# Tuning a nanobody against virginiamycin B lyase

The target was virginiamycin B lyase from Verrucomicrobiota, possibly a single domain of it: MPFSIANGPDGNIWFTQRFTQQIGKITPTGQFTFYPIPSTAEQIAPGFGNNLLFTEFGSNRVAKITTDGVVTESPEIPNSGPTGIVTGPSRQVWFLGYASNRVYRIAFSH

The starting nanobody, numbered sequentially like the target: EVQLVESGGGLVQAGGSLRLSCVASGILPISGFMAWYRQPPGNERDWVATILFEKLRYADSVKGRFTVSRDNAKNTLYLQMNSLEPEDTATYYCWDVGFNIWGQGTLVTVSS

A model of the two together, with the target as the first chain:
């Protein structure tokens, strides 16, 4: 898939783009906004509160973006190659490490 | 490399119709996330329409007059433009949002 989408808590559709270092959103009326990110995003999902979570396959990180575009990255998770990401119970974040063939669970904080 | 090529633009009288095509070259098909934009002379690019999988959305200024369709066998996105008005004069661009690839544009001129 050349892109991943998610419903945002702000009522917009948020999406990734293949080969770009940005996260996009589109309003119900068709207006696009783009936010720069440190590395190309693989997949995006709703986060906790007013944010979304995304994976950075090439940099071995997961990250969050607020609905206002503020990005926070995890430390590198060596050899993980993250792809799928979701929220779970107890405010845990789960993600799939394609390169490591593992499932990870982390708590996301600033 | 994937490139998008728009075609079908030209000069048409007000009230007329044109069909624009956007064909992807290369190995990969067009993505499920495509859009049409237009740039009137001396103005910014304006959104015209979006297709996300099977969901279609149109700008109010073109709703009911323009129709987006896709032919997956031909790897082509279409924009059918009916009841054209001079205000529709612009360079029309297709955008594969999934790959973030723009076409070069095709000029549409609507004369009164």
């Amino acid at each position: 898939m050349p892109f991943s989408i998610a419903n945002g808590p702000d009522g917009n559709i948020w999406f990734t783009q293949r080969f770009t270092q940005q996260i996009g959103k589109i309003t119900p009326t068709g207006q696009f906004t783009f936010y720069p990110i440190p590395s190309t995003a693989e997949q995006i999902a709703p986060g906790f509160g007013n944010n979304l979570l995304f994976t950075e396959f090439g940099s071995n990180r997961v990250a969050k973006i607020t609905t206002d575009g503020v990005v926070t990255e995890s430390p590198e998770i060596p050899n993980s190659g993250p792809t799928g990401i979701v929220t779970g119970p107890s405010r845990q974040v789960w993600f799939l490490g394609y390169a490591s063939n593992r499932v990870y669970r982390i708590a996301f904080s600033h | 490399e994937v490139q998008l090529v728009e075609s079908g633009g030209g000069l048409v009288q007000a009230g007329g119709s044109l069909r624009l095509s956007c064909v992807a070259s290369g190995i990969l098909p067009i993505s499920g996330f495509m859009a049409w934009y237009r740039q009137p002379p001396g103005n910014e690019r304006d959104w015209v329409a979006t297709i996300l999988f099977e969901k279609l959305r149109y700008a109010d200024s073109v709703k009911g007059r323009f129709t987006v369709s896709r032919d997956n066998a031909k790897n082509t996105l279409y924009l059918q433009m009916n009841s054209l008005e001079p205000e529709d004069t612009a360079t029309y661009y297709c955008w594969d949002v999934g790959f973030n690839i723009w076409g070069q544009g095709t000029l549409v001129t609507v004369s009164s």

All structures and binding effects described here were inferred by computation, not observed in experiments.

## 1. Ser31→Gly

Ser31, in the binder's CDR1, rested against the target's Phe3. Trimming it to glycine weakened the modelled interaction, and the starting design remained the baseline. The variant had no reliable docked position. Glycine removes the side chain and frees the backbone, so it may have both cost the contact and loosened the loop.

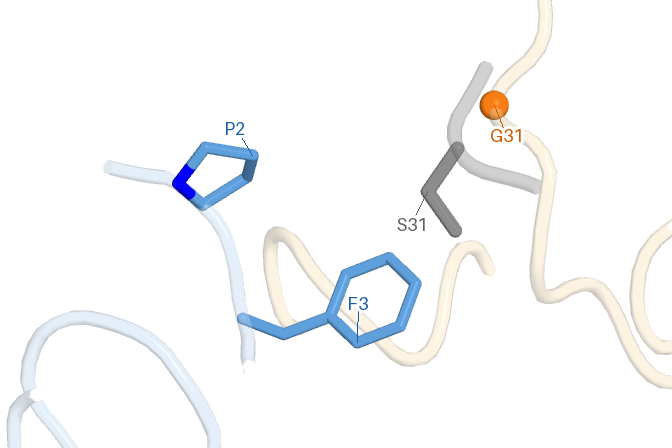
Ser31→Gly beside the target's Pro2 and Phe3, with the old side chain in gray, the new one in orange and target residues in blue. The close-ups each come from a single predicted structure, whose polar contacts are dashed; the text counts only contacts that most of the models share.

## 2. Ser31→Asp, Phe53→Val and Phe99→Tyr

The binder's Ser31 and Phe53 (CDR2) both touched the target's Phe3, while Phe99 (CDR3) lay against the target's Pro2 and Arg18. The combination came out behind in the prediction and was dropped. It could not be placed with confidence. A charge and a smaller side chain next to Phe3 might each have hurt, but their effects could not be separated from the tyrosine's.

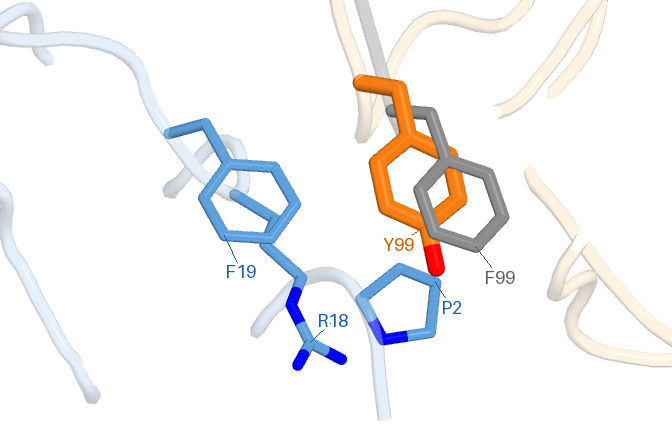
Phe99→Tyr, overlaid on the baseline pose, with the target's Pro2, Arg18 and Phe19.

## 3. Gly32→Thr and Phe99→Leu

Gly32 in CDR1 only grazed the target's Phe3, and the binder's Phe99 met the target's Pro2 and Arg18. This pair underperformed in silico, leaving the baseline unchanged. No dependable binding geometry emerged. Leucine lacks the flat ring that can lie along proline or arginine, which is a possible explanation, though neither substitution was tested alone.

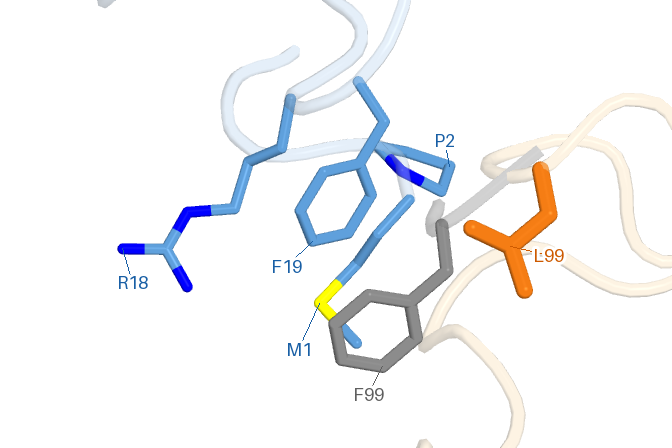
Phe99→Leu with the target's Met1, Pro2, Arg18 and Phe19.

## 4. Arg57→Trp

Arg57 in CDR2 leaned on the target's Pro28 and hydrogen-bonded to its backbone. With tryptophan there, the modelled interaction became much stronger, and this design became the baseline.

Trp57 kept the hydrogen bond and spread across the target's Ile26, Thr29 and Gly30. The binder's framework residue Trp47 gave up its contacts with Thr29 and Gly30, while its Thr50 reached the target's Phe32. Tryptophan probably suited this site because it does two jobs: its ring NH can donate a hydrogen bond, as arginine does, and its broad, rigid face covers nonpolar surface.

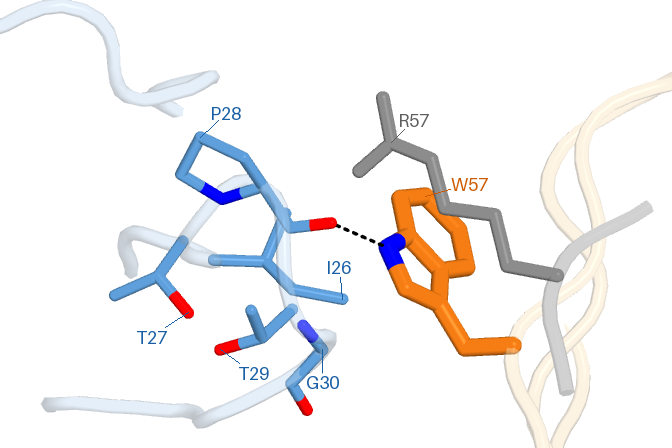
Arg57→Trp with the target's Ile26, Thr27, Pro28, Thr29 and Gly30.

## 5. Gly32→Asp, Leu52→Arg and Phe99→Ser

The binder's Gly32 brushed the target's Phe3, and Leu52 in CDR2 sat firmly against it. Phe99 now contacted the target's Pro2, Arg18 and Phe19. The set was predicted to be strongly deleterious and was discarded. The complex had no well-defined arrangement. Placing two charges near a hydrophobic patch while removing an aromatic ring plausibly asked too much of this surface.

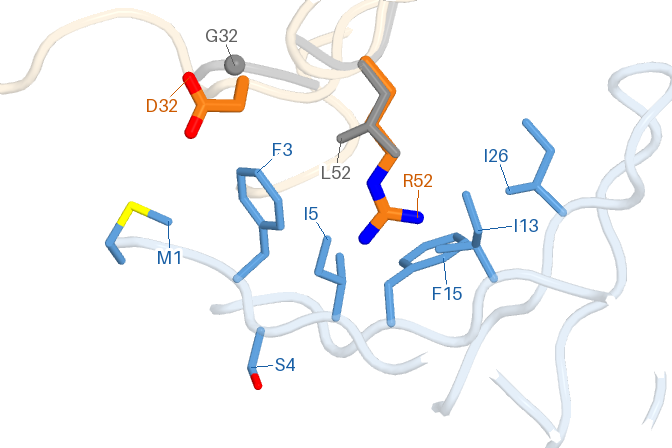
Leu52→Arg and Gly32→Asp, overlaid on the baseline pose, near target residues including Phe3, Ile5, Ile13 and Phe15.

## 6. Thr50→Lys

Thr50, in CDR2, touched the target's Phe32. Lysine put the design far behind in the prediction, so threonine stayed. The variant failed to dock convincingly. A long, charged side chain probably had little room here, and burying its charge among nonpolar residues would be costly.

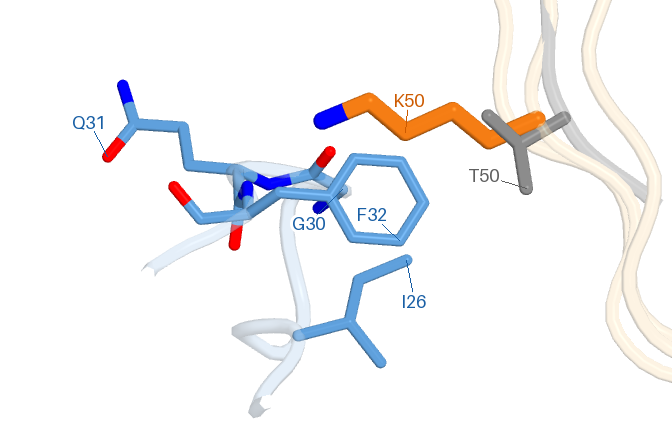
Thr50→Lys, overlaid on the baseline pose, with the target's Ile26, Gly30, Gln31 and Phe32.

## 7. Gly98→Thr

Gly98 in CDR3 formed a backbone-to-backbone hydrogen bond with the target's Arg18. Threonine underperformed in silico and was not kept.

The hydrogen bond survived, and Thr98 reached the target's Pro2 and Phe3, but the binder's Ser31 lost touch with Phe3. The short, branched, partly polar side chain may have disturbed that contact without supplying enough in return.

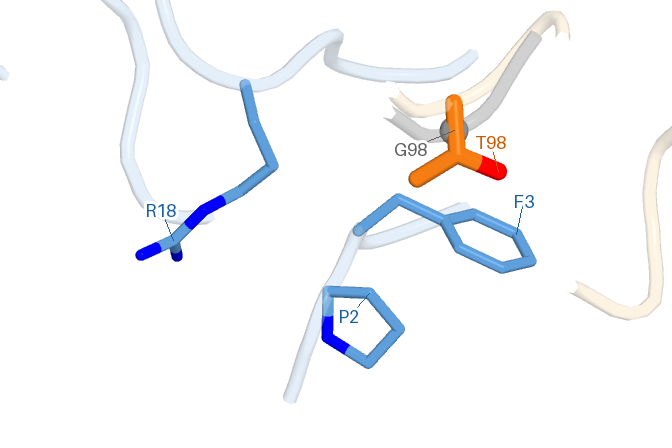
Gly98→Thr with the target's Pro2, Phe3 and Arg18.

## 8. Gly32→Thr, Phe53→Leu and Ile101→Met

On the binder, Gly32 skimmed the target's Phe3, Phe53 rested on its Met1 and Phe3, and Ile101 in CDR3 just reached its Phe19. Together the substitutions were predicted to be beneficial, and all three entered the baseline.

Thr32 made only glancing contact with the target's Met1 and Phe3, as did Leu53 with Met1 and Ile5. Met101 had no consistent partner, and the binder's Thr50 left the target's Phe32. These contacts did not explain the gain, and no single substitution could take the credit.

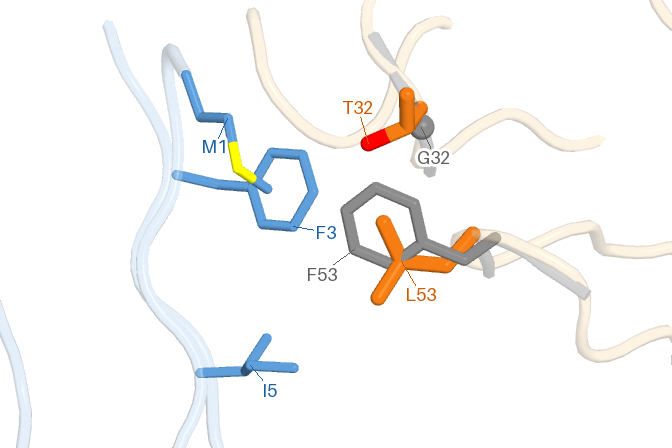
Phe53→Leu and Gly32→Thr with the target's Met1, Phe3 and Ile5.

## 9. Phe33→Asp and Phe99→Tyr

Phe33 in CDR1 nestled among the target's Phe3, Phe15 and Phe32, while the binder's Phe99 touched the target's Pro2, Arg18 and Phe19. The modelled interaction got much weaker, and the baseline stood. No trustworthy complex was obtained. Aspartate was the likelier culprit, since it put a carboxylate among aromatic rings, whereas tyrosine only added a hydroxyl.

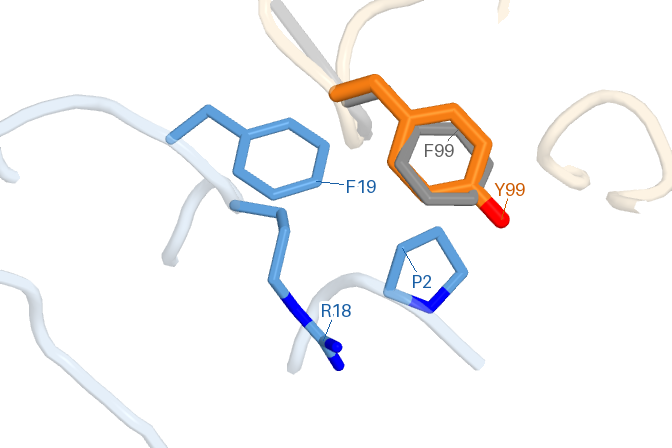
Phe99→Tyr, overlaid on the baseline pose, with the target's Pro2, Arg18 and Phe19.

## 10. Ser31→Asn

The binder's Ser31 by now contacted both Pro2 and Phe3 of the target. Asparagine underperformed badly in silico, and serine was retained.

Asn31 held on to Pro2 but lost Phe3. Since glycine had also fared poorly here, serine may have offered a useful compromise, small enough to fit without making the loop too flexible.

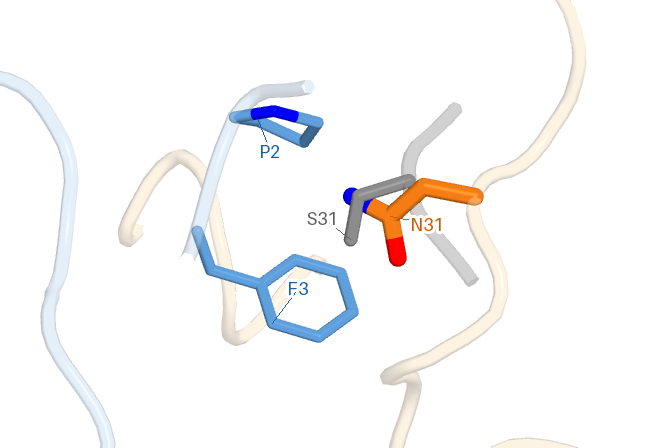
Ser31→Asn with the target's Pro2 and Phe3.

## 11. Ser31→Val, Trp95→Leu and Gly98→Gln

The binder's Ser31 touched the target's Pro2 and Phe3. In CDR3, Trp95 lay across the target's Phe32 and Phe34, and Gly98 hydrogen-bonded to the backbone of its Arg18. This trio came out far behind in the prediction and was abandoned. Its placement on the target was uncertain. Leucine would struggle to span two phenylalanines as tryptophan had, although the other substitutions may also have contributed.

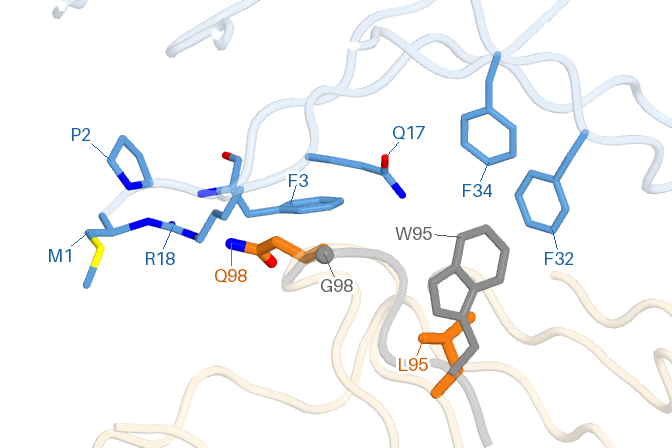
Gly98→Gln and Trp95→Leu near target residues including Phe3, Arg18, Phe32 and Phe34.

## 12. Gly98→Leu and Phe99→Tyr

The binder's Gly98 offered only its backbone hydrogen bond to the target's Arg18, and Phe99 contacted the target's Pro2, Arg18 and Phe19. The pair outperformed the baseline in silico and replaced it.

Leu98 preserved the hydrogen bond and reached the target's Phe3, Ile5 and Phe15, while Tyr99 settled against Phe3 and Arg18. The binder's Ser31 let go of the target's Pro2 and Phe3, and its Phe33 traded Phe3 for Ile26. Leucine, longer and less polar than the threonine of step 7, plausibly filled a hydrophobic pocket, but its contribution was not isolated from the tyrosine's.

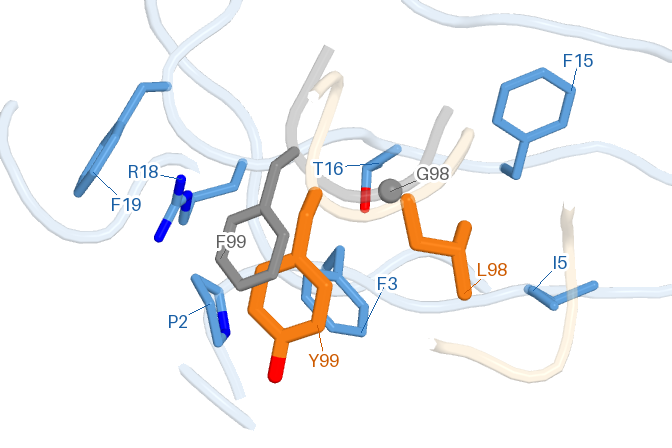
Gly98→Leu and Phe99→Tyr near target residues including Phe3, Ile5, Phe15 and Arg18.

## 13. Pro29→Ser and Phe33→Leu

Pro29 in CDR1 had no persistent contact with the target, whereas the binder's Phe33 touched the target's Phe15, Ile26 and Phe32. The change was predicted to be deleterious and was not adopted.

Ser29 also stayed clear of the target. Leu33 kept Phe15 and Phe32 but fell short of Ile26, and the binder's Thr50 regained the target's Phe32. Leucine may have underfilled the site, or losing proline may have relaxed the loop.

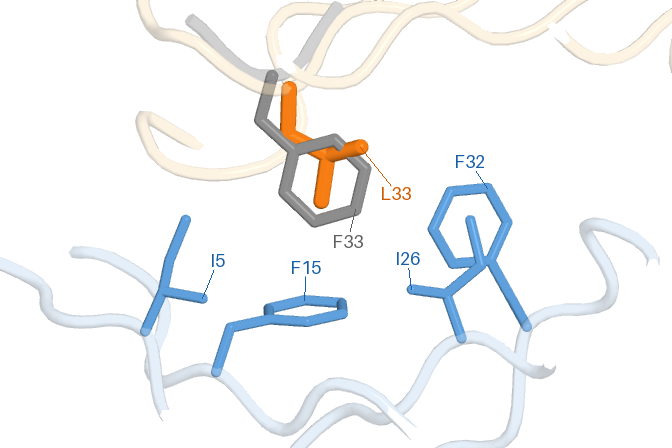
Phe33→Leu with the target's Ile5, Phe15, Ile26 and Phe32.

## 14. Phe33→Tyr

This step added a hydroxyl to the binder's Phe33, whose ring sat against the target's Phe15, Ile26 and Phe32. The modelled interaction weakened sharply, and phenylalanine stayed. The variant found no credible pose. In such a nonpolar pocket, the hydroxyl probably lacked either space or a hydrogen-bonding partner.

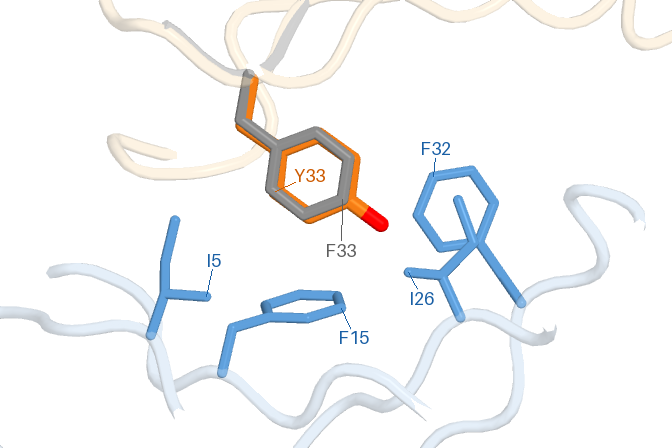
Phe33→Tyr, overlaid on the baseline pose, with the target's Ile5, Phe15, Ile26 and Phe32.

## 15. Leu28→Ser, Phe33→Leu and Leu53→Phe

Neither Leu28 in CDR1 nor Leu53 in CDR2 touched the target consistently at this point. The binder's Phe33 still met the target's Phe15, Ile26 and Phe32. In the prediction, the variant finished well behind the baseline and was set aside.

Ser28 and Phe53 made no lasting contacts. As in step 13, Leu33 missed the target's Ile26 and the binder's Thr50 picked up the target's Phe32. The contacts did not explain why the setback was larger this time.

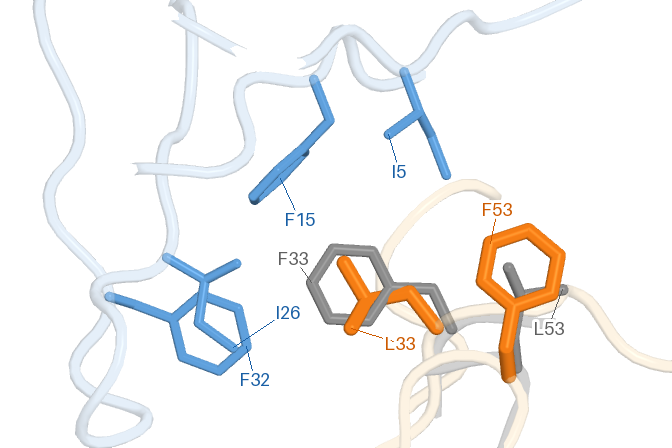
Phe33→Leu and Leu53→Phe, shown with the target's Ile5, Phe15, Ile26 and Phe32.

## 16. Leu52→Met, Trp57→Met and Leu98→Glu

The binder's Leu52 touched the target's Ile13. Trp57 covered the target's Ile26, Thr29 and Gly30 and bonded to the Pro28 backbone, while Leu98 contacted the target's Phe3, Ile5 and Phe15 and bonded to the Arg18 backbone. These substitutions were predicted to be highly deleterious, so none was kept.

Met52 maintained the Ile13 contact, but Met57 lost the hydrogen bond and only brushed the target. Glu98 kept Phe3 and its backbone bond and formed a salt bridge with Arg18, yet lost Ile5 and Phe15. Elsewhere, the binder's Trp47 returned to the target's Thr29 and Gly30 and its Phe33 to Phe3, while its Tyr99 and Asn100 lost Phe3 and Thr20, respectively. The salt bridge apparently could not make up for poorer packing at both 57 and 98.

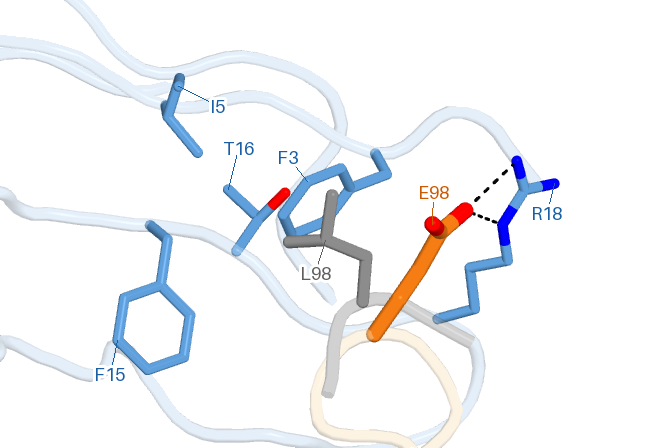
Leu98→Glu with the target's Phe3, Ile5, Phe15, Thr16 and Arg18.

## 17. Leu98→Trp

The binder's Leu98 sat against the target's Phe3, Ile5 and Phe15, with its backbone bonded to Arg18. Enlarging it to tryptophan made the modelled interaction much weaker, and leucine remained.

Trp98 kept all those partners, and the binder's Thr50 added a contact with the target's Phe32, so lost contacts were not the explanation. The bulky ring may simply have been too large to fit without strain.

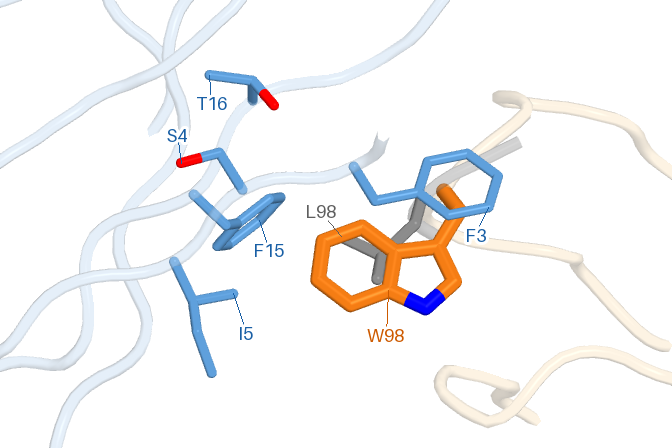
Leu98→Trp with the target's Phe3, Ser4, Ile5, Phe15 and Thr16.

## 18. Trp57→Gly, Leu98→Ile and Tyr99→Leu

The binder's Trp57 engaged the target's Ile26 and Pro28 through Gly30. Leu98 met the target's Phe3, Ile5, Phe15 and Arg18 backbone, and Tyr99 its Phe3 and Arg18. The variant underperformed by a wide margin in silico, and the baseline held. No clear binding mode remained. Deleting the tryptophan side chain was probably costly, though reshaping 98 and removing the ring at 99 could have added to the damage.

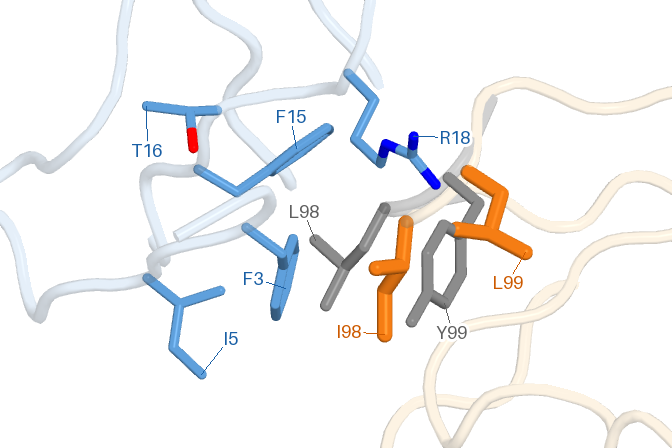
Leu98→Ile and Tyr99→Leu with the target's Phe3, Ile5, Phe15, Thr16 and Arg18.

## What this target wants from a binder

The best design came from step 12 and carried Gly32→Thr, Phe53→Leu, Arg57→Trp, Gly98→Leu, Phe99→Tyr and Ile101→Met. It came out far ahead of the starting nanobody in the prediction, with a confidently modelled interface.

Its sequence: EVQLVESGGGLVQAGGSLRLSCVASGILPISTFMAWYRQPPGNERDWVATILLEKLWYADSVKGRFTVSRDNAKNTLYLQMNSLEPEDTATYYCWDVLYNMWGQGTLVTVSS

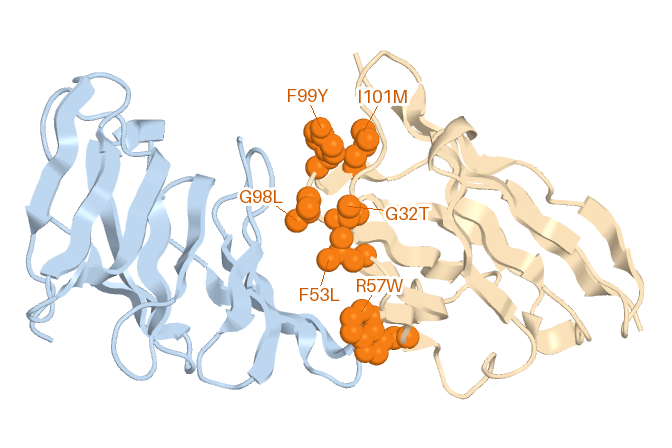
The whole final complex, with the target in pale blue, the binder in pale orange and side chains that differ from the start as orange spheres.

The predictions favored closely fitted hydrophobic side chains, supported by hydrogen bonds to the target's backbone. The clearest preferences were tryptophan at binder position 57, covering the target's Ile26, Thr29 and Gly30 while bonding to Pro28, and phenylalanine at 33, against the target's Phe15, Ile26 and Phe32. At 98 they favored a medium-sized aliphatic residue, leucine, facing the target's Phe3, Ile5 and Phe15, paired with an aromatic ring at 99 beside Phe3 and Arg18.

The remaining contacts, with less evidence on alternatives, came from the binder's Leu52 on the target's Ile13, Trp95 on Phe32 and Phe34, Val97 on Phe15, Phe32 and the backbone-mediated bond to Gln17, and Asn100 on Gln17 and Thr20.

The predictions argued against introducing charges along the hydrophobic face, adding even a hydroxyl at binder position 33, overfilling 98, or swapping Ser31 for glycine or asparagine. They favored side chains that matched each pocket in size and polarity over those that merely added contacts.